# Designing a nanobody against EutQ

The target was the ethanolamine utilization protein EutQ from Pseudomonadota.

Target sequence: MSEVIHFQRSALQFQPYGGQPVERAALCRLIGAADSQTMGAGIACFDGCSIEWTVLYDELIVVLEGHFRLRLGDRVVEAGPGDVIWVPEHTALAYEGEQARVFYALYPVDWQTRNA

Starting nanobody, numbered sequentially along the chain: QVQLVESGGGMVQPGGSLRLSCAASGFTEDIVVLSWVRRAPGKGPEWVSTISAKGNKTNYADSVKGRFTISRDNAKNTLYLQMNSLKPEDTALYYCAAYYDDEEPQHWGQGTQVTVSS

Modelled complex:
Amino acid sequence: MSEVIHFQRSALQFQPYGGQPVERAALCRLIGAADSQTMGAGIACFDGCSIEWTVLYDELIVVLEGHFRLRLGDRVVEAGPGDVIWVPEHTALAYEGEQARVFYALYPVDWQTRNA
Amino acid sequence: QVQLVESGGGMVQPGGSLRLSCAASGFTEDIVVLSWVRRAPGKGPEWVSTISAKGNKTNYADSVKGRFTISRDNAKNTLYLQMNSLKPEDTALYYCAAYYDDEEPQHWGQGTQVTVSS
């Protein structure tokens, strides 16, 4: 049983995401398969990028800062701080933003293993 | 470098069949998950089908269930899409996509054109 973890904002460490320099797209994984048997969670940043992805999990996104876009072909979901977006499994999309910072949660955390 | 090369597209009449192939190369490890995604004229990407790394789990978009069959040959690093009972709505550029790692970009091929017209 894992303990309660406090992730302080000032201590978060970001890695480059989506083949982009870290200043354009970055990810800080908070809860992964090593920590949880159910949900995963992290923080992502997007600034001047468009990262194509097809999710193999359900994803809930909360915008913390900046302007976030979820591109669904010719449809675009525009979101600002406090907005929440639900992304069901098998959605083909692109993650975009201008100085965007988002919290995400996803299920199941072991989606890669389940598709092994 | 990872490369994905689609082939097998063409023009067919409604009700016809095509088999698409996607040759994968340049992976240093086994390809984990493979998908087909299509882009119809003037539309965004639409997920079509996904197959697990071992090939034992498949999922399909509702619009293609019962008509399309995804498969893979891991000895040849090749992904297939058998498309039967084709409809004009299936006209699109078909891409294969590979999931290597959730921290890397999804890898895409150049696409192969499927045109269904009477």

All structures and binding outcomes here were computed, not measured.

## 1. Ser52→Arg

Ser52→Arg, in the binder's CDR2, decreased predicted affinity relative to the starting design, which remained the reference. Serine had rested against target Asn115. The mutant could not be placed reliably on EutQ, so crowding by the much longer arginine was only a possible explanation.

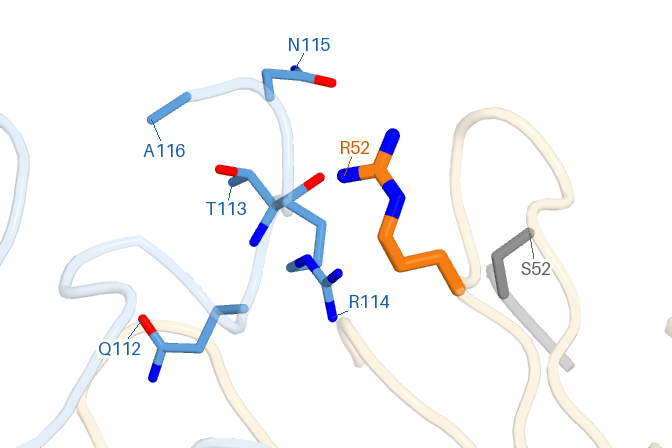
Ser52→Arg is shown with the old side chain in gray, the new one in orange and target residues Gln112 to Ala116 in blue. Here and below, any dashes link polar atoms that lie close in one sampled model; the discussion ignores those that don't recur across predictions.

## 2. Tyr100→Leu and Glu104→Asp

The CDR3 edits Tyr100→Leu and Glu104→Asp were predicted to improve binding, and both were carried forward in a new reference. Tyr100 had only grazed target Gln112, whereas Leu100 made a backbone hydrogen bond to it. Binder position 104 stayed peripheral, brushing target Trp53 and now Gly18.

Elsewhere, binder Val32 and Glu103 gained contacts with target Gln112 and Gln15, respectively, while CDR2 gave up some with target Asn115 and Ala116. Neither edit could be credited alone.

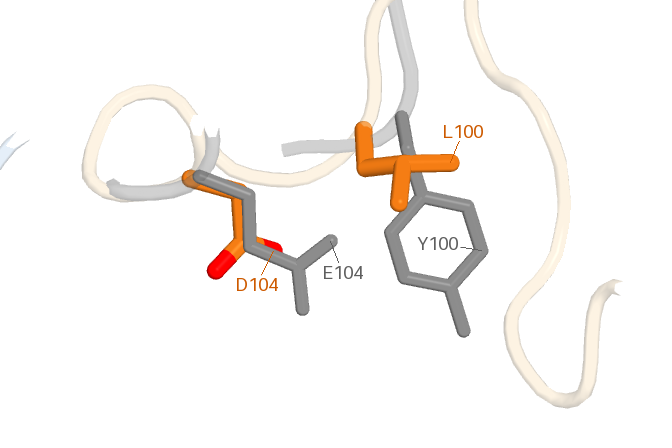
Tyr100→Leu and Glu104→Asp appear with no target residue close enough to be drawn.

## 3. Thr50→Met and Lys57→Leu

With Thr50→Met and Lys57→Leu in CDR2, predicted binding was far weaker, and no dependable pose emerged. Thr50 had touched target Ala116, and Lys57 had hydrogen-bonded to the backbone of target Arg114. A leucine side chain could not donate that bond, although the bulkier methionine may also have contributed.

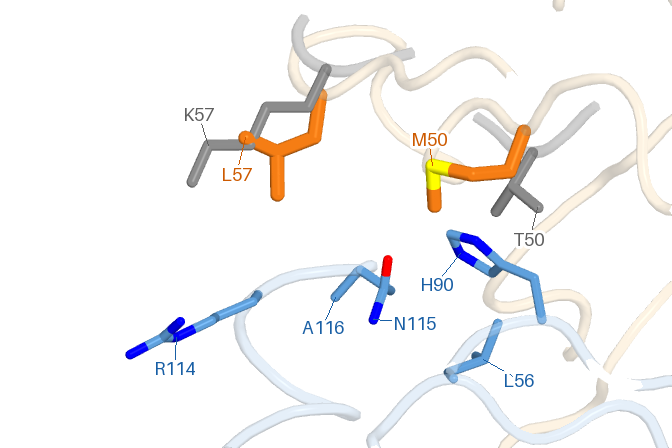
Thr50→Met and Lys57→Leu are shown with target Leu56, His90 and Arg114 to Ala116.

## 4. Val32→Ile and Thr58→Lys

The mutant combining Val32→Ile in CDR1 with Thr58→Lys in CDR2 scored below the reference. Isoleucine preserved the contact with target Gln112, while lysine lost threonine's faint touch on target Ala116. Binder Ala53 regained its starting contacts, but CDR3 lost interactions with target Gln15, Trp111 and Gln112, possibly an unfavorable trade.

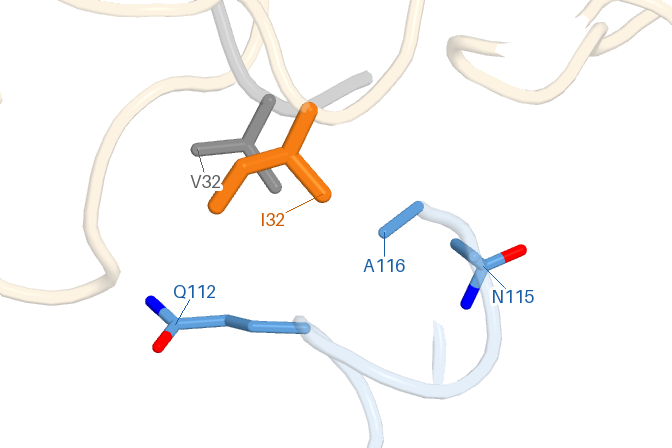
Val32→Ile is drawn beside target Gln112, Asn115 and Ala116.

## 5. Val32→Pro and Tyr99→Val

Predicted affinity decreased with Val32→Pro in CDR1 and Tyr99→Val in CDR3. Proline did not maintain the contact with target Gln112. Tyr99 had lain against target Trp53, Leu56 and Trp111 and hydrogen-bonded to the Thr54 backbone; the smaller valine reached only Trp53. Either loss could have mattered.

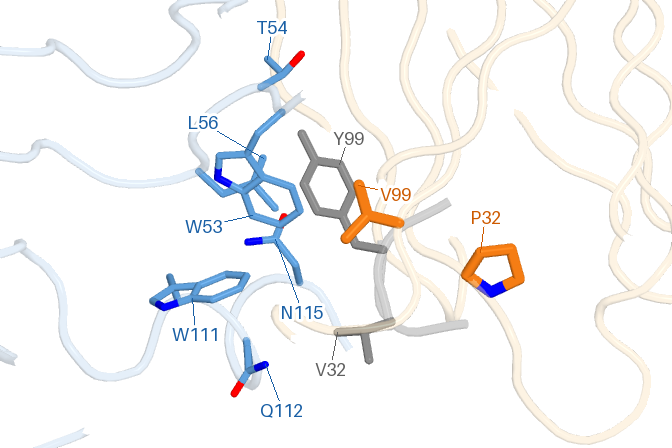
Val32→Pro and Tyr99→Val appear with target Trp53, Thr54, Leu56, Trp111 and Gln112.

## 6. Ser52→Arg

Made alongside the retained Leu100 and Asp104, Ser52→Arg gave a mutant predicted to bind far more tightly, which became the reference. The pose shifted. Where serine had touched target Asn115, arginine extended along target Gln112, Thr113 and Arg114 and hydrogen-bonded to the Trp111 backbone. Binder Lys54 reached target Thr113, and binder Tyr99 switched its hydrogen bond from target Thr54 to Gln112.

These gains apparently outweighed the nearby positive charge of target Arg114. The same edit had scored below the starting design, so its value depended on the accompanying CDR3 sequence.

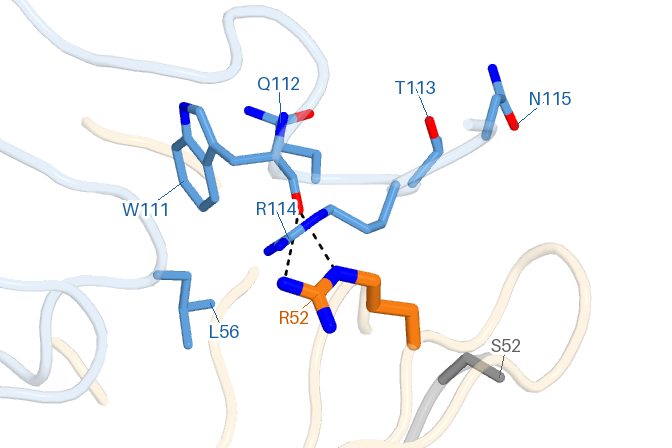
Ser52→Arg is shown with target Leu56 and Trp111 to Asn115.

## 7. Asn56→Gly

Asn56→Gly in CDR2 was predicted to impair binding. Neither residue made a lasting target contact, yet binder Arg52 lost its packing against target Gln112 and Thr113. Glycine may have loosened the loop that positioned the arginine.

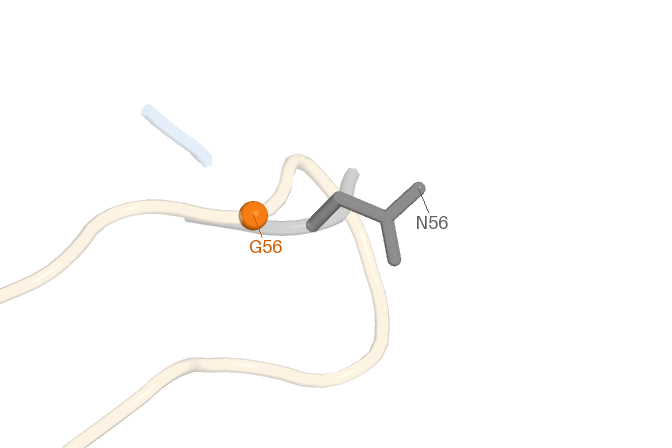
Asn56→Gly appears with no target residue near enough to be drawn.

## 8. Gln106→Phe

Gln106→Phe in CDR3 sharply decreased predicted affinity. Glutamine had sat against target Trp53, and the mutant had no reliable pose. Although aromatic rings can stack, a neighboring tryptophan was evidently not enough to make phenylalanine suitable here.

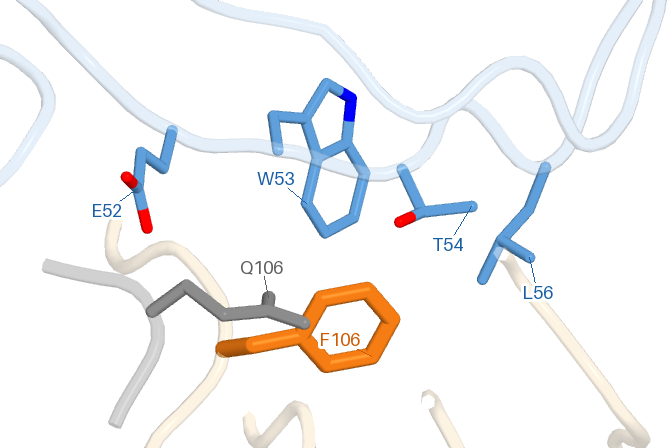
Gln106→Phe is drawn with target Glu52, Trp53, Thr54 and Leu56.

## 9. Val32→Thr

Predicted binding was weaker after Val32→Thr in CDR1. Valine had packed against target Gln112, which the similarly sized but polar threonine only skimmed. Despite new packing elsewhere, binder Lys57 and Tyr99 lost their hydrogen bonds to target Arg114 and Gln112, respectively. Valine's methyl group seemed to suit this site better than a hydroxyl.

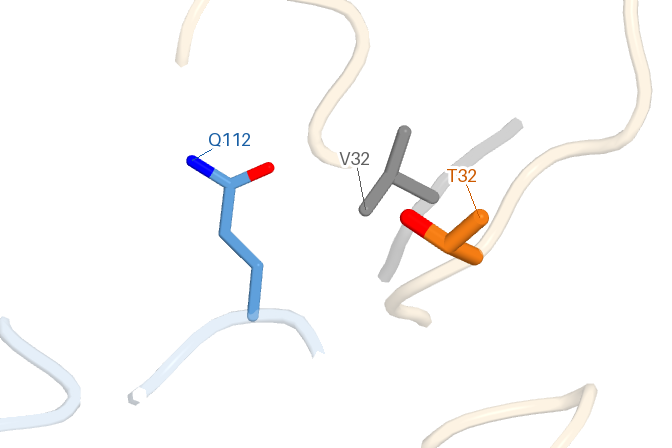
Val32→Thr is shown beside target Gln112.

## 10. Pro105→Tyr and Gln106→Phe

The CDR3 mutant carrying Pro105→Tyr and Gln106→Phe scored far below the reference. Proline had rested on target Gly18 and Gly19, and glutamine on target Trp53; the new arrangement was too uncertain to interpret. Because Gln106→Phe alone had caused a large drop, this pair revealed little about the tyrosine.

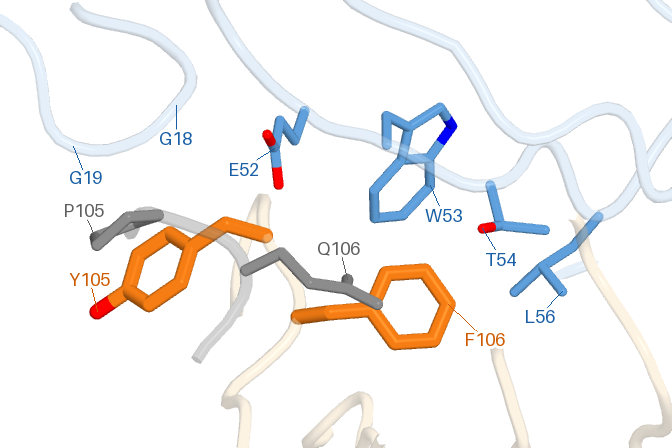
Pro105→Tyr and Gln106→Phe appear with target Gly18, Gly19 and Glu52 to Thr54.

## 11. Gln106→Ile

With Gln106→Ile, the nanobody was predicted to bind much more weakly. No trustworthy pose showed whether the contact with target Trp53 survived. Both an aromatic and a branched hydrophobic replacement had now fared poorly, suggesting a need for glutamine's polarity or flexibility.

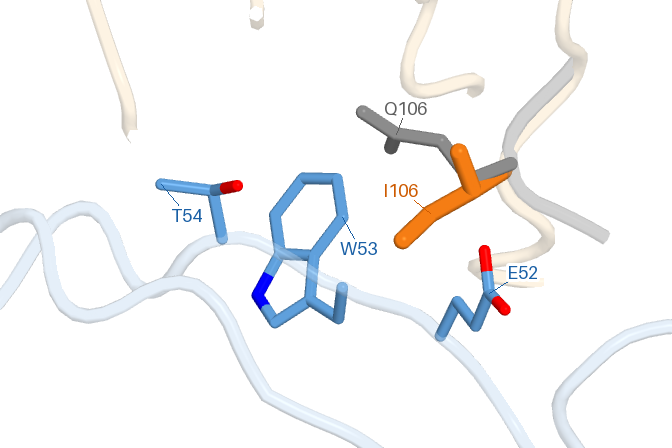
Gln106→Ile is drawn with target Glu52, Trp53 and Thr54.

## 12. Asp102→Val and Glu103→Thr

Asp102→Val and Glu103→Thr in CDR3 left predicted affinity about unchanged, and the reference was kept. The two positions retained their backbone-to-backbone hydrogen bonds with target Gly18 and Gly19. Val102 still touched target Tyr17 but no longer Leu27, and binder Tyr99 lost its bond to target Gln112. Reliance on main-chain atoms probably explained why both acidic side chains could be replaced.

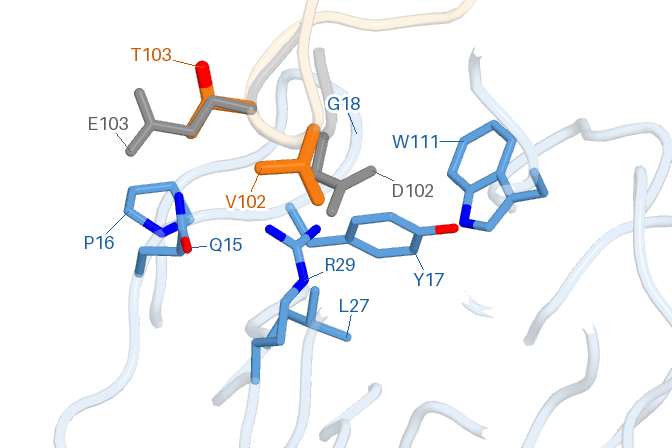
Asp102→Val and Glu103→Thr are shown with target Gln15 to Gly18, Leu27, Arg29 and Trp111.

## 13. Asp101→Glu and Gln106→Phe

Together, Asp101→Glu and Gln106→Phe in CDR3 were predicted to impair binding severely. Asp101 had lacked a consistent target partner, whereas Gln106 had contacted target Trp53. As with phenylalanine alone, no convincing complex emerged, leaving the effect of glutamate unknown.

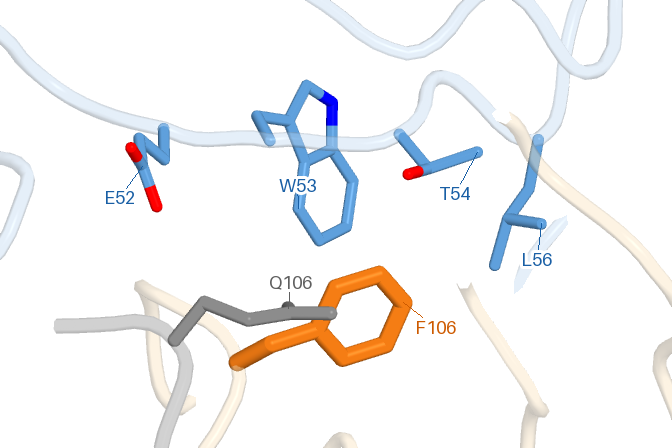
Gln106→Phe appears beside target Glu52, Trp53, Thr54 and Leu56.

## 14. Pro105→Tyr

Pro105→Tyr on its own made predicted binding far weaker and left the pose uncertain. Proline's compact ring had fitted against target Gly18 and Gly19, where the absence of side chains allowed a close approach. Tyrosine may have spoiled that fit or removed a useful restraint on CDR3.

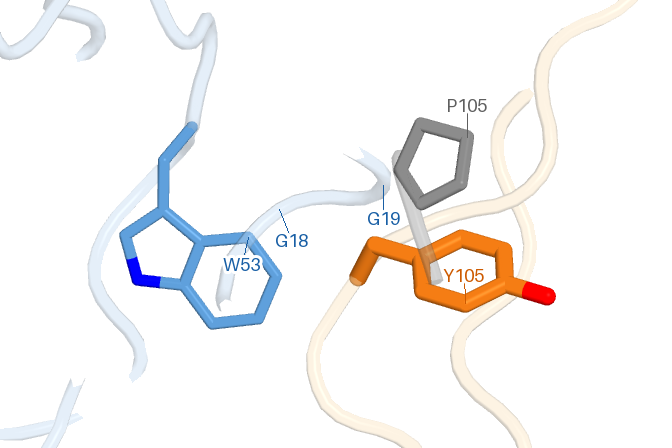
Pro105→Tyr is drawn with target Gly18, Gly19 and Trp53.

## 15. Val32→Thr and Tyr99→Val

Combining Val32→Thr with Tyr99→Val decreased predicted affinity. Thr32 kept contact with target Gln112 and added a hydrogen bond to it. Val99 still touched target Trp53 and Trp111 but lost tyrosine's interactions with Gln112, and binder Arg52 stopped packing against target Gln112 and Arg114. The new bond apparently did not compensate.

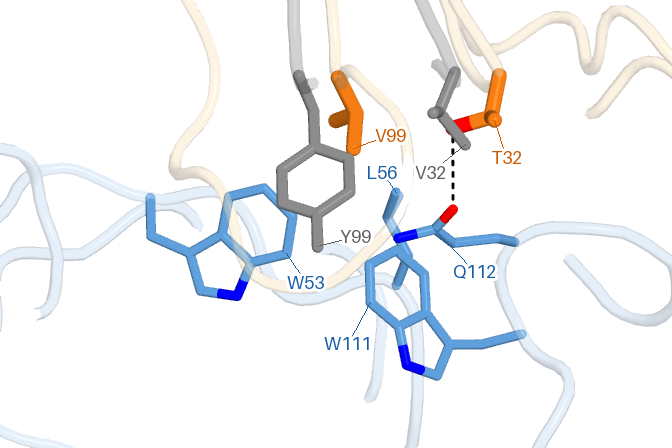
Val32→Thr and Tyr99→Val are shown with target Trp53, Leu56, Trp111 and Gln112.

## 16. Val32→Thr and Pro105→Tyr

The mutant with Val32→Thr and Pro105→Tyr scored far below the reference. In a shifted pose, Thr32 hydrogen-bonded to target Gln112, and Tyr105 took proline's place against target Gly18 and Gly19. Other contacts formed, but binder Arg52 and Lys54 parted from target Gln112 and Thr113, respectively. The single mutants suggested that tyrosine carried the larger penalty.

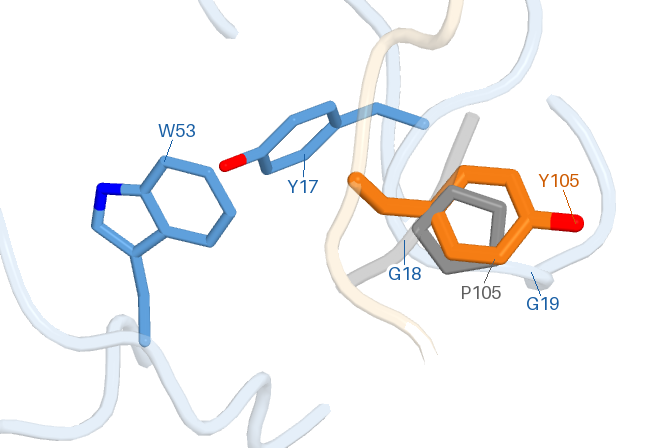
Pro105→Tyr appears with target Tyr17, Gly18, Gly19 and Trp53, with the old binder laid onto the new pose.

## 17. Pro105→Asp

Predicted affinity decreased steeply with Pro105→Asp, and the mutant could not be positioned with confidence. Aspartate was much smaller than tyrosine, so bulk alone seemed unlikely to explain both results. Losing proline's rigidity, or its fit against target Gly18 and Gly19, could account for both.

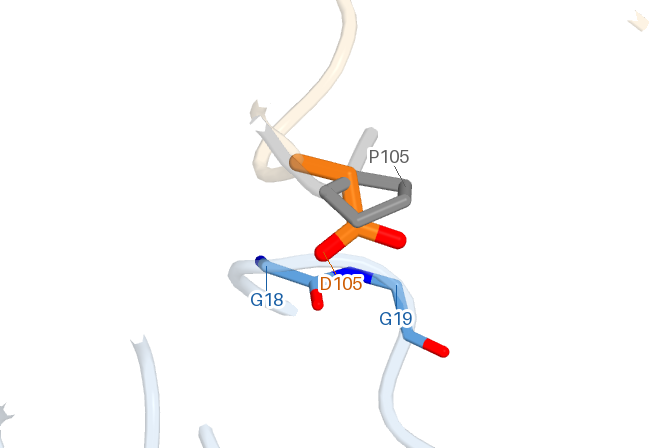
Pro105→Asp is shown with target Gly18 and Gly19, with the mutant laid onto the reference pose.

## 18. Tyr99→Thr

Tyr99→Thr in CDR3 was predicted to impair binding greatly. Tyrosine had spanned target Trp53, Trp111 and Gln112, hydrogen-bonding to the glutamine. The mutant gave no dependable pose, but threonine's hydroxyl was probably no substitute for the reach and surface of an aromatic ring.

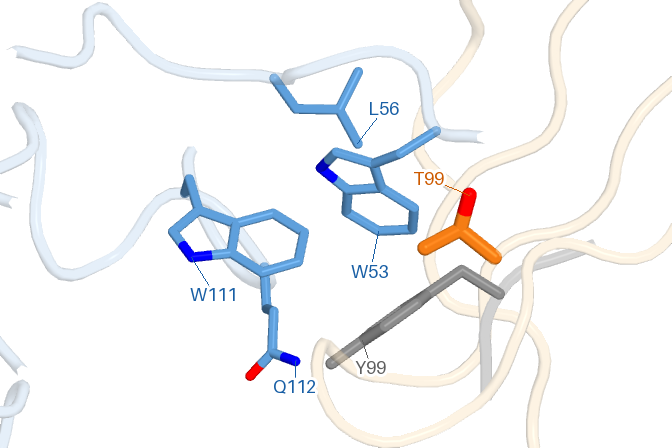
Tyr99→Thr is drawn with target Trp53, Leu56, Trp111 and Gln112.

## The resulting design

The best design was mutant 6, carrying Ser52→Arg, Tyr100→Leu and Glu104→Asp. Its predicted binding was far stronger than that of the starting nanobody, and its interface was modelled with moderate confidence.

Final sequence: QVQLVESGGGMVQPGGSLRLSCAASGFTEDIVVLSWVRRAPGKGPEWVSTIRAKGNKTNYADSVKGRFTISRDNAKNTLYLQMNSLKPEDTALYYCAAYLDDEDPQHWGQGTQVTVSS

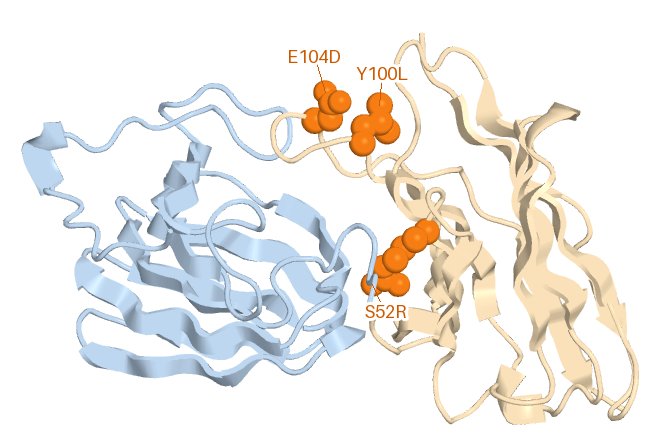
The whole final complex is shown with the target in pale blue, the binder in pale orange and the changed side chains as orange spheres.

## What EutQ wanted from a binder

The predictions favored a binder that engaged three parts of the target: the Trp111 to Ala116 loop, the strand around Trp53, and the backbone at Gly18 and Gly19.

At the first, they favored a long hydrogen-bond donor, arginine, at binder position 52, but only in the background containing Leu100 and Asp104. Small, nonpolar Val32 suited target Gln112. Binder Lys57 supplied hydrogen bonds to the target backbone, though its contribution was never isolated.

At the second, they favored the binder's large aromatic Tyr99, bridging target Trp53 and Trp111, and its polar, flexible Gln106. At the third, they favored the binder's compact, rigid Pro105, while positions 102 and 103 bonded through their backbones and tolerated the new side chains tried.

The predictions argued against hydrophobic replacements for binder Gln106, replacing Pro105, shortening Tyr99, and placing threonine at position 32. They also disfavored glycine at binder position 56, even though it made no lasting contact with EutQ.